# Designing a minibinder against a DUF4224 domain-containing protein

The target is a DUF4224 domain-containing protein.

Target sequence: MNFTITEAEVIRLTGYSRQQLRRLRQGFAQNKGGKEYVADPVLRQGIDWQRYGRAVLYNDCVIGLLMIRKDGA

Starting binder: SDDDEDLTEEEREERRQQQLQQLNQQWNALNRLYRRVRRRVRSRRLRRRIERMYRRVRRVYRELDRRLRRGDDRAYPIAINMLAHFMEYLQQQQ

A model of the two together, with the target as the first chain:
């Protein structure tokens, strides 16, 4: 397992925002117009990313995965 | 990697050249697959999506290739894995 890519680097290479990445790591729940919208995490902790203290580092495999997802896969 | 501490500068350069050669081979293979898939996809919307993905992958590939040539050895696993993911995606579109 190789968690060597910083979040800043993932943002730079893929074009995802920090908030988008957080949602992919954690999922989200949003109430809009009285209706709840829920999304499960897409990235798996311990496989795609890991937390080291206050920092999040990503597996090198994540760049290709996110590039495909961003353009509609 | 920690293993780099034991290598001479000549050995590091030889490994880097091998990595660049492997990366170039994969890039050429990806381009052959991309051209075949783009030509065969019937949906215009899907073809445009594939073309957008390719342009983004190419831009990032060129940046990572440049970083590797300048001695940033971390660029290799990122690049090789990115190309593999896109090639797998393209194969699924055949």
């Amino acid at each position: 397992m190789n968690f060597t890519i910083t979040e800043a680097e993932v943002i730079r290479l893929t074009g995802y925002s920090r908030q988008q990445l957080r949602r992919l790591r954690q999922g989200f729940a949003q109430n809009k117009g009285g209706k709840e919208y829920v999304a499960d995490p897409v990235l798996r902790q311990g496989i795609d990313w890991q937390r080291y203290g206050r920092a999040v580092l990503y597996n090198d495999c994540v760049i290709g995965l996110l590039m495909i997802r961003k353009d509609g896969a | 990697s920690d293993d780099d501490e034991d290598l001479t500068e000549e050995e590091r350069e030889e490994r880097r050249q091998q990595q660049l050669q492997q990366l170039n081979q994969q890039w050429n293979a990806l381009n052959r697959l991309y051209r075949r898939v783009r030509r065969r996809v019937r949906s215009r919307r899907l073809r445009r999506r594939i073309e957008r993905m390719y342009r983004r992958v190419r831009r990032v590939y060129r940046e990572l290739d440049r970083r590797l040539r300048r001695g940033d050895d971390r660029a290799y696993p990122i690049a090789i894995n990115m190309l593999a993911h896109f090639m797998e995606y393209l194969q699924q579109q055949q």

Nothing here is measured: all structures and effects on binding are computed predictions.

## Along the target's C-terminal helix

The first design changes the binder by R49E+R59G+M82W, and the variant shows far poorer predicted binding. Originally, R49 lies against target D71 and G72, R59 grazes target L13, and M82 covers target G64. Afterward, the binder cannot be placed reliably. Tryptophan may be too bulky to sit over that glycine, but the substitutions cannot be judged separately. The starting design remains the baseline, the best so far, on which the next design is built.

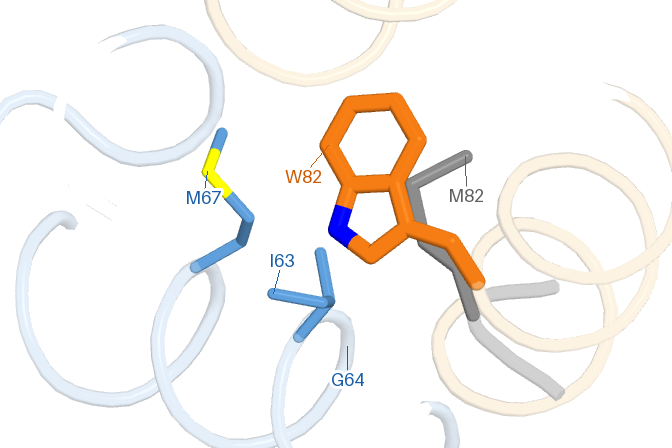
M82W beside target I63, G64 and M67, with the old side chain in gray, the new one in orange and target residues in blue. Each close-up shows one of several predicted models, with close polar atoms joined by dashes; the text counts only contacts that most of the models share.

The modelled interface after M53Y+F86V is plausibly less stable. M53 touches target I68, D71 and A73, whereas tyrosine keeps I68 and trades the other two for target M67. Valine loses F86's faint contact with target I68. Either the rigid ring at 53 or the smaller side chain at 86 could be responsible, and neither is kept.

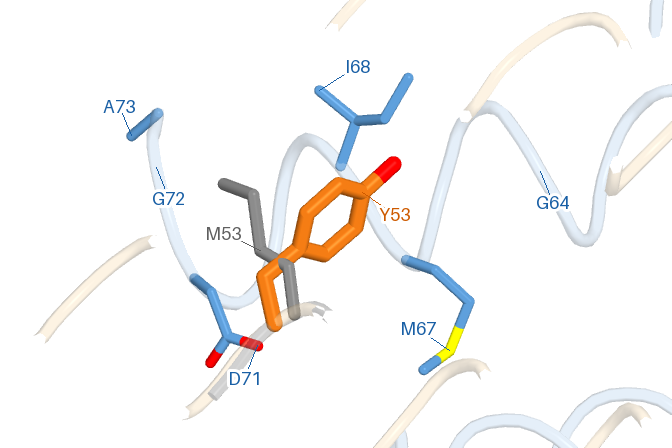
M53Y with target M67, I68, D71 and A73.

What H85Q+F86M produces is tighter predicted binding. H85 rests on target C61 and G64; glutamine stays on G64 and hydrogen-bonds to the backbone of target C61 and L65. M86 only brushes target I68, as phenylalanine does. The flexible amide and its new bonds are the likelier explanation, though the pair is tested together. Both substitutions enter the baseline.

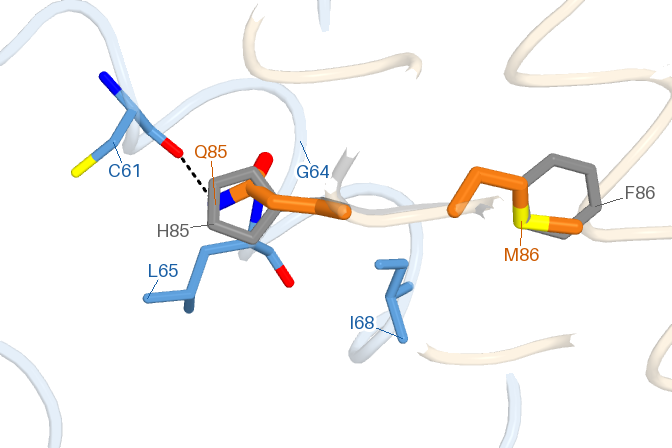
H85Q+F86M with target C61, G64, L65 and I68.

With M53L, the binder is predicted to hold the target more tightly. In the baseline, M53 packs against only target I68, while leucine meets target M67, I68 and D71. Elsewhere, binder M82 gains contact with target M67, and binder R56 loses a hydrogen bond to that residue's backbone. Compact, branched leucine probably fits this largely nonpolar patch better than flexible methionine. It is carried forward.

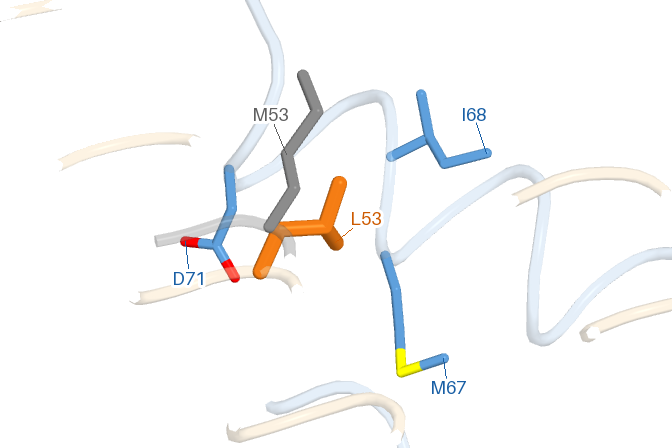
M53L with target M67, I68 and D71.

The Q85E variant shows poorer predicted binding. Glutamate sits against target G64 and L65, but the hydrogen bonds to the backbone of target C61 and L65 disappear. Although shaped much like glutamine, it is charged and has no amide hydrogen to offer a backbone carbonyl, which likely explains the loss. Q85 stays.

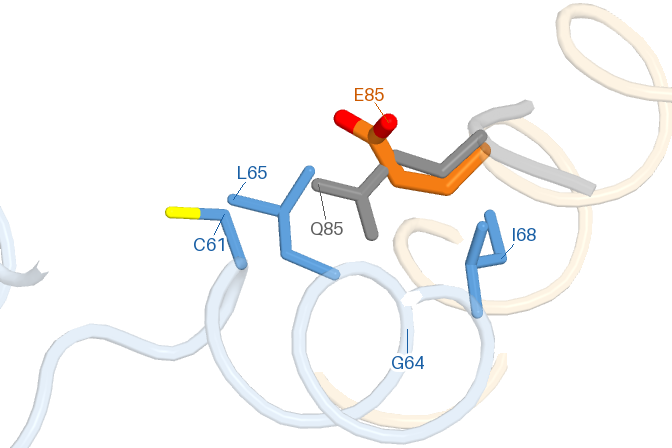
Q85E with target C61, G64, L65 and I68.

After M82F, the modelled interface is plausibly less stable. Phenylalanine keeps methionine's contacts with target G64 and M67 and adds target I63. Other contacts shift both ways: binder R49 gains a salt bridge to target D71, while binder L53 leaves target I68 and binder P77 leaves target D60. The ring may nudge the helices out of their best fit, and it is not kept.

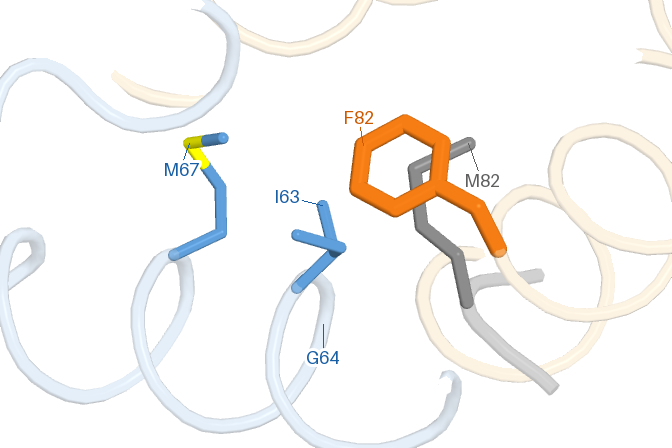
M82F with target I63, G64 and M67.

## The charged rim and its neighbors

R49Q+E63M produces weaker predicted binding. R49 lies along target D71, G72 and A73, hydrogen-bonding to the backbone of the last, while the shorter glutamine hardly reaches them. Methionine gives up E63's salt bridge with target R12 for a glancing touch on target L13. Either lost polar interaction could matter, and the baseline stands.

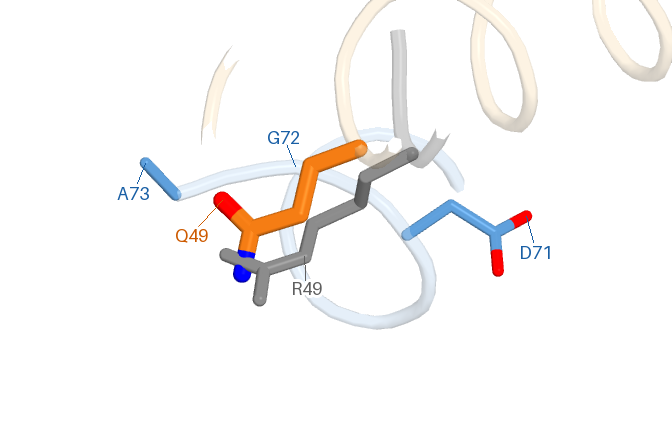
R49Q with target D71, G72 and A73.

With R52Q+Q85K, the binder is predicted to bind less tightly. Position 52 only skims target D71 before and after. Lysine at 85 lies across target G64, L65 and I68 without glutamine's backbone hydrogen bonds. The echo of Q85E suggests that this site prefers a neutral amide to either charge, although R52Q may contribute. Both are dropped.

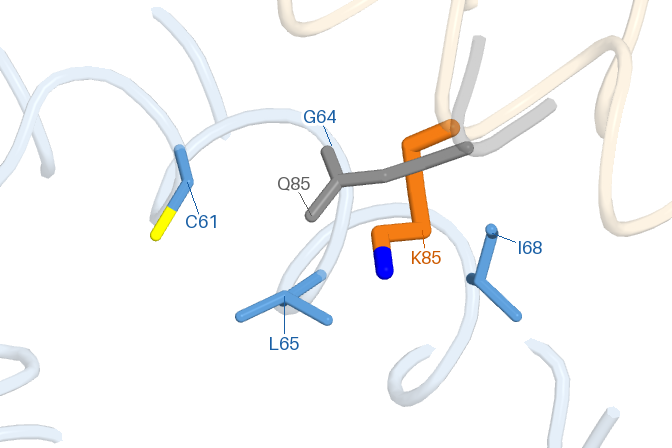
Q85K with target C61, G64, L65 and I68.

The R56K+P77G+M82L variant shows better predicted binding. Lysine preserves R56's salt bridge to target D71 and leans on that residue instead of target M67. Glycine at 77 has less contact with target D60 than proline does, and leucine at 82 draws back from target G64 and M67. Binder N81 gains contact with target C61, while binder Q85 loses its bond to target L65. These contacts do not readily explain the gain. All three substitutions join the baseline.

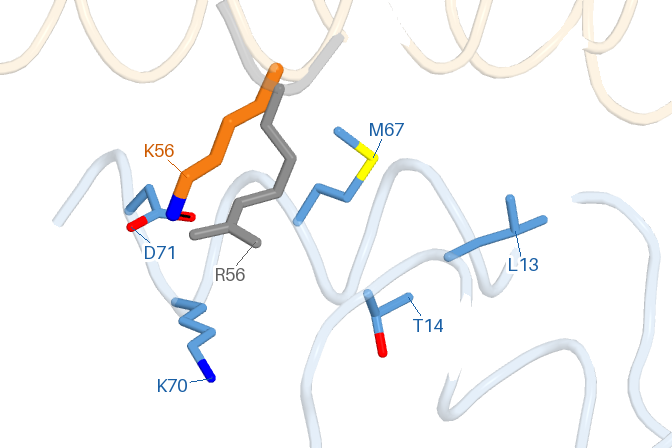
R56K with target L13, M67, K70 and D71.

The modelled interface after R49Y is plausibly far less stable. Arginine spans target D71, G72 and A73; tyrosine keeps the first two and hydrogen-bonds to the backbone of target I68 and G72. However, binder Y89 loses its own bond to target G72, and binder L53 leaves target M67. The ring may disturb its neighbors, and a long, positive side chain may better suit this acidic end of the target. R49 stays.

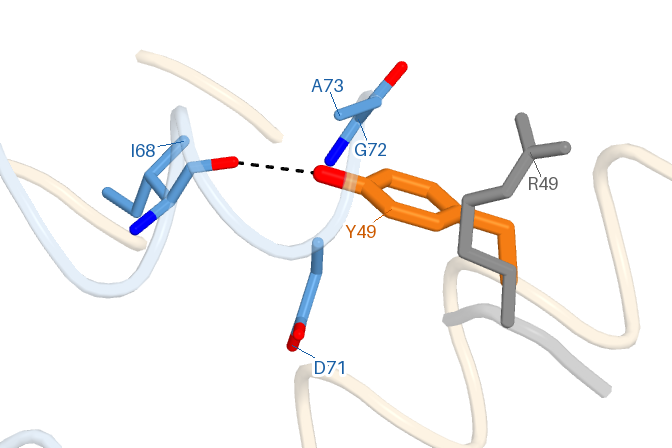
R49Y with target I68, D71, G72 and A73.

## The periphery and the target's tip

What R62Q+I80A+M87K produces is essentially unaltered predicted binding. None of these positions touches the target consistently, before or after, which probably explains why they tolerate changes in size and charge. The baseline is unchanged.

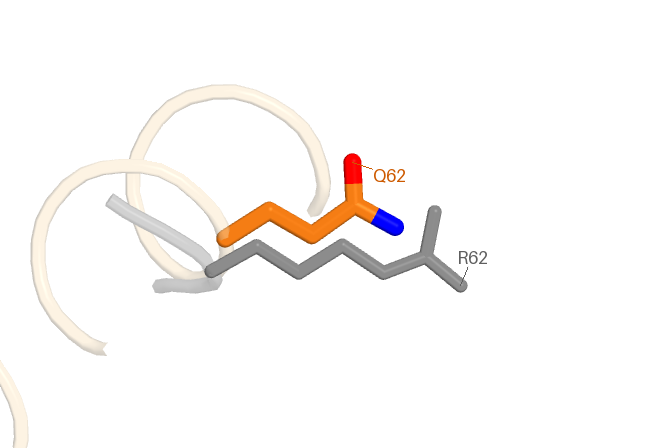
R62Q, with no target residue near enough to be drawn.

With R52K, the binder is expected to bind about as tightly as before. Arginine only grazes target D71, while lysine forms a salt bridge with it. Binder K56 already pairs with that aspartate, so a second partner may add little. The substitution is not adopted.

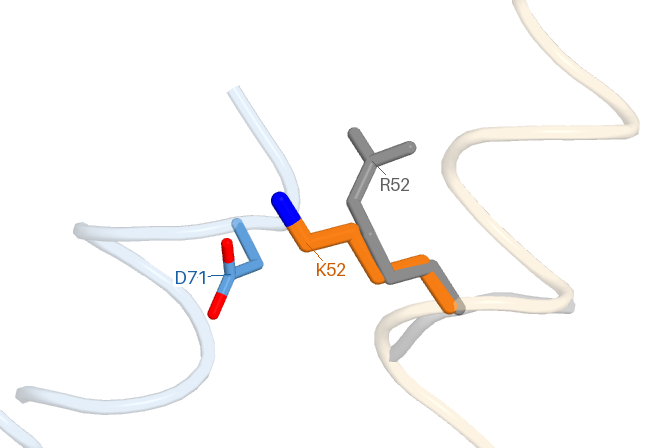
R52K with target D71.

The R49Y+Y89I variant shows much poorer predicted binding. Of R49's three partners, tyrosine retains only target D71. Isoleucine at 89 still touches target I68 but loses Y89's packing and backbone hydrogen bond at target G72. Binder L53 also parts from target M67 and D71. Since R49Y alone is very costly, the share due to Y89I is unclear. Neither is kept.

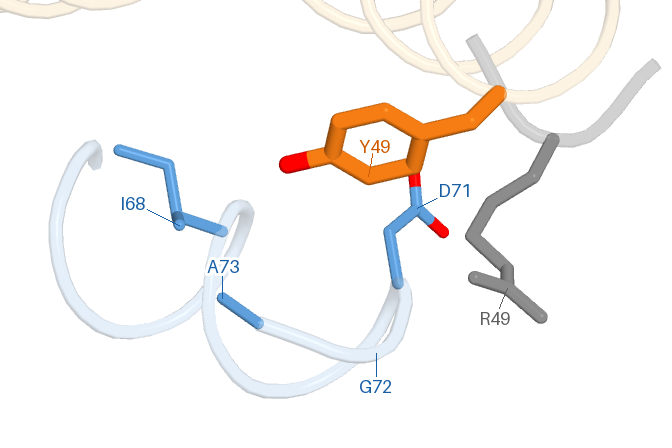
R49Y, from R49Y+Y89I, with target I68, D71, G72 and A73.

## The nonpolar surface around target I5, L13 and I63

After R52N+V60L+I78K, the modelled interface is plausibly far less stable. In the baseline, R52 skims target D71, V60 nestles against target L13 and M67, and I78 meets target I5, D60 and I63. The variant has no dependable bound arrangement, so its contacts are unknown. Burying a charge beside two isoleucines is a likely problem, and leucine could also crowd position 60. The baseline stands.

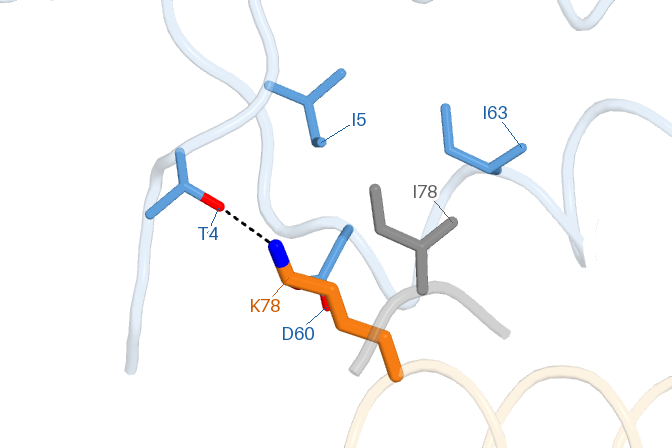
I78K with target T4, I5, D60 and I63.

I78H+L82G produces far weaker predicted binding, again without a reliable placement. Histidine puts a polar ring where I78 meets the target's isoleucines. Glycine removes L82's light contact with target G64 and M67 and may loosen the binder's helix. Either could undermine the interface, and both are discarded.

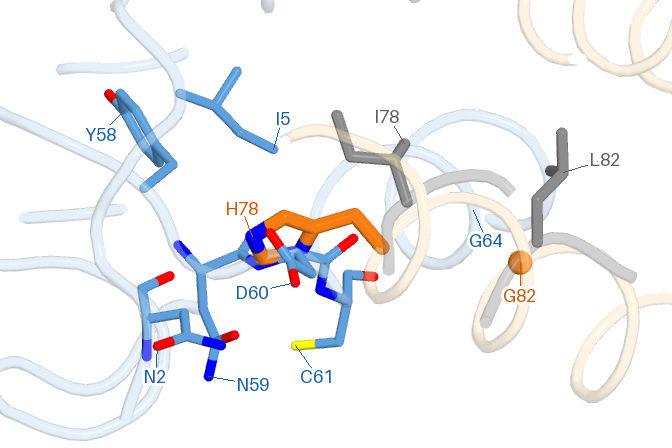
I78H+L82G laid onto the baseline's pose, with target I5, D60, C61 and G64.

With V60W+E63W+Y89S, the binder is predicted to bind far less tightly, and no trustworthy complex emerges. One tryptophan replaces the small valine against target L13 and M67, and another removes the charge that pairs with target R12. Serine is probably too short to span target I68 and G72 as Y89 does. Crowding and lost contacts may both contribute, and none of the three is kept.

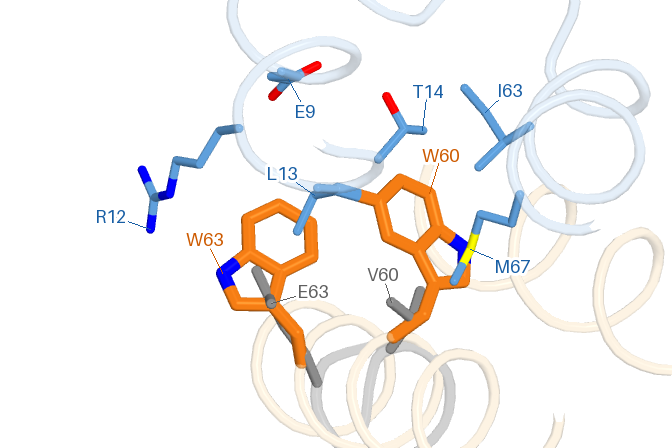
V60W+E63W with target E9, R12, L13 and M67.

## The whole interface

The best design carries M53L+R56K+P77G+M82L+H85Q+F86M. It is predicted to bind far better than the starting design, and its interface is modelled with confidence.

Final binder: SDDDEDLTEEEREERRQQQLQQLNQQWNALNRLYRRVRRRVRSRRLRRRIERLYRKVRRVYRELDRRLRRGDDRAYGIAINLLAQMMEYLQQQQ

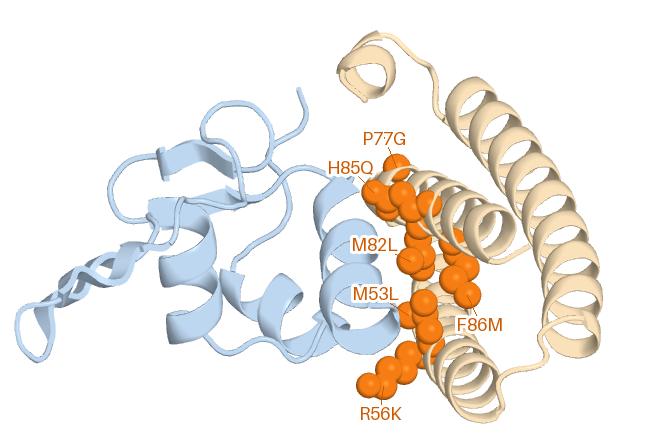
The final complex, with the target in pale blue, the binder in pale orange and side chains that differ from the start as orange spheres.

The predictions favor a center of compact nonpolar side chains: binder L53, V57 and V60 over target L13, M67 and I68, and binder I78 against target I5 and I63. Leucine at 53 is the only gain traced to a single substitution. Binder position 82, facing target G64, accommodates methionine or leucine.

Around that center, they favor side chains that reach the target's backbone and charges. Binder Q85 offers a neutral amide to the backbone of target C61, and binder Y89 bonds to that of target G72. The long, positive binder R49 lies along the target's tip, while binder K56, E63 and R67 pair with target D71, R12 and E9, respectively.

The predictions argue most directly against tyrosine at binder position 49, an aromatic ring at 82 and a charge at 85. Combined substitutions also caution against polar residues at 78, extra bulk at 60 and shorter side chains at 49 or 89. An extra salt bridge from position 52 and the changes tried away from the interface bring no clear predicted benefit.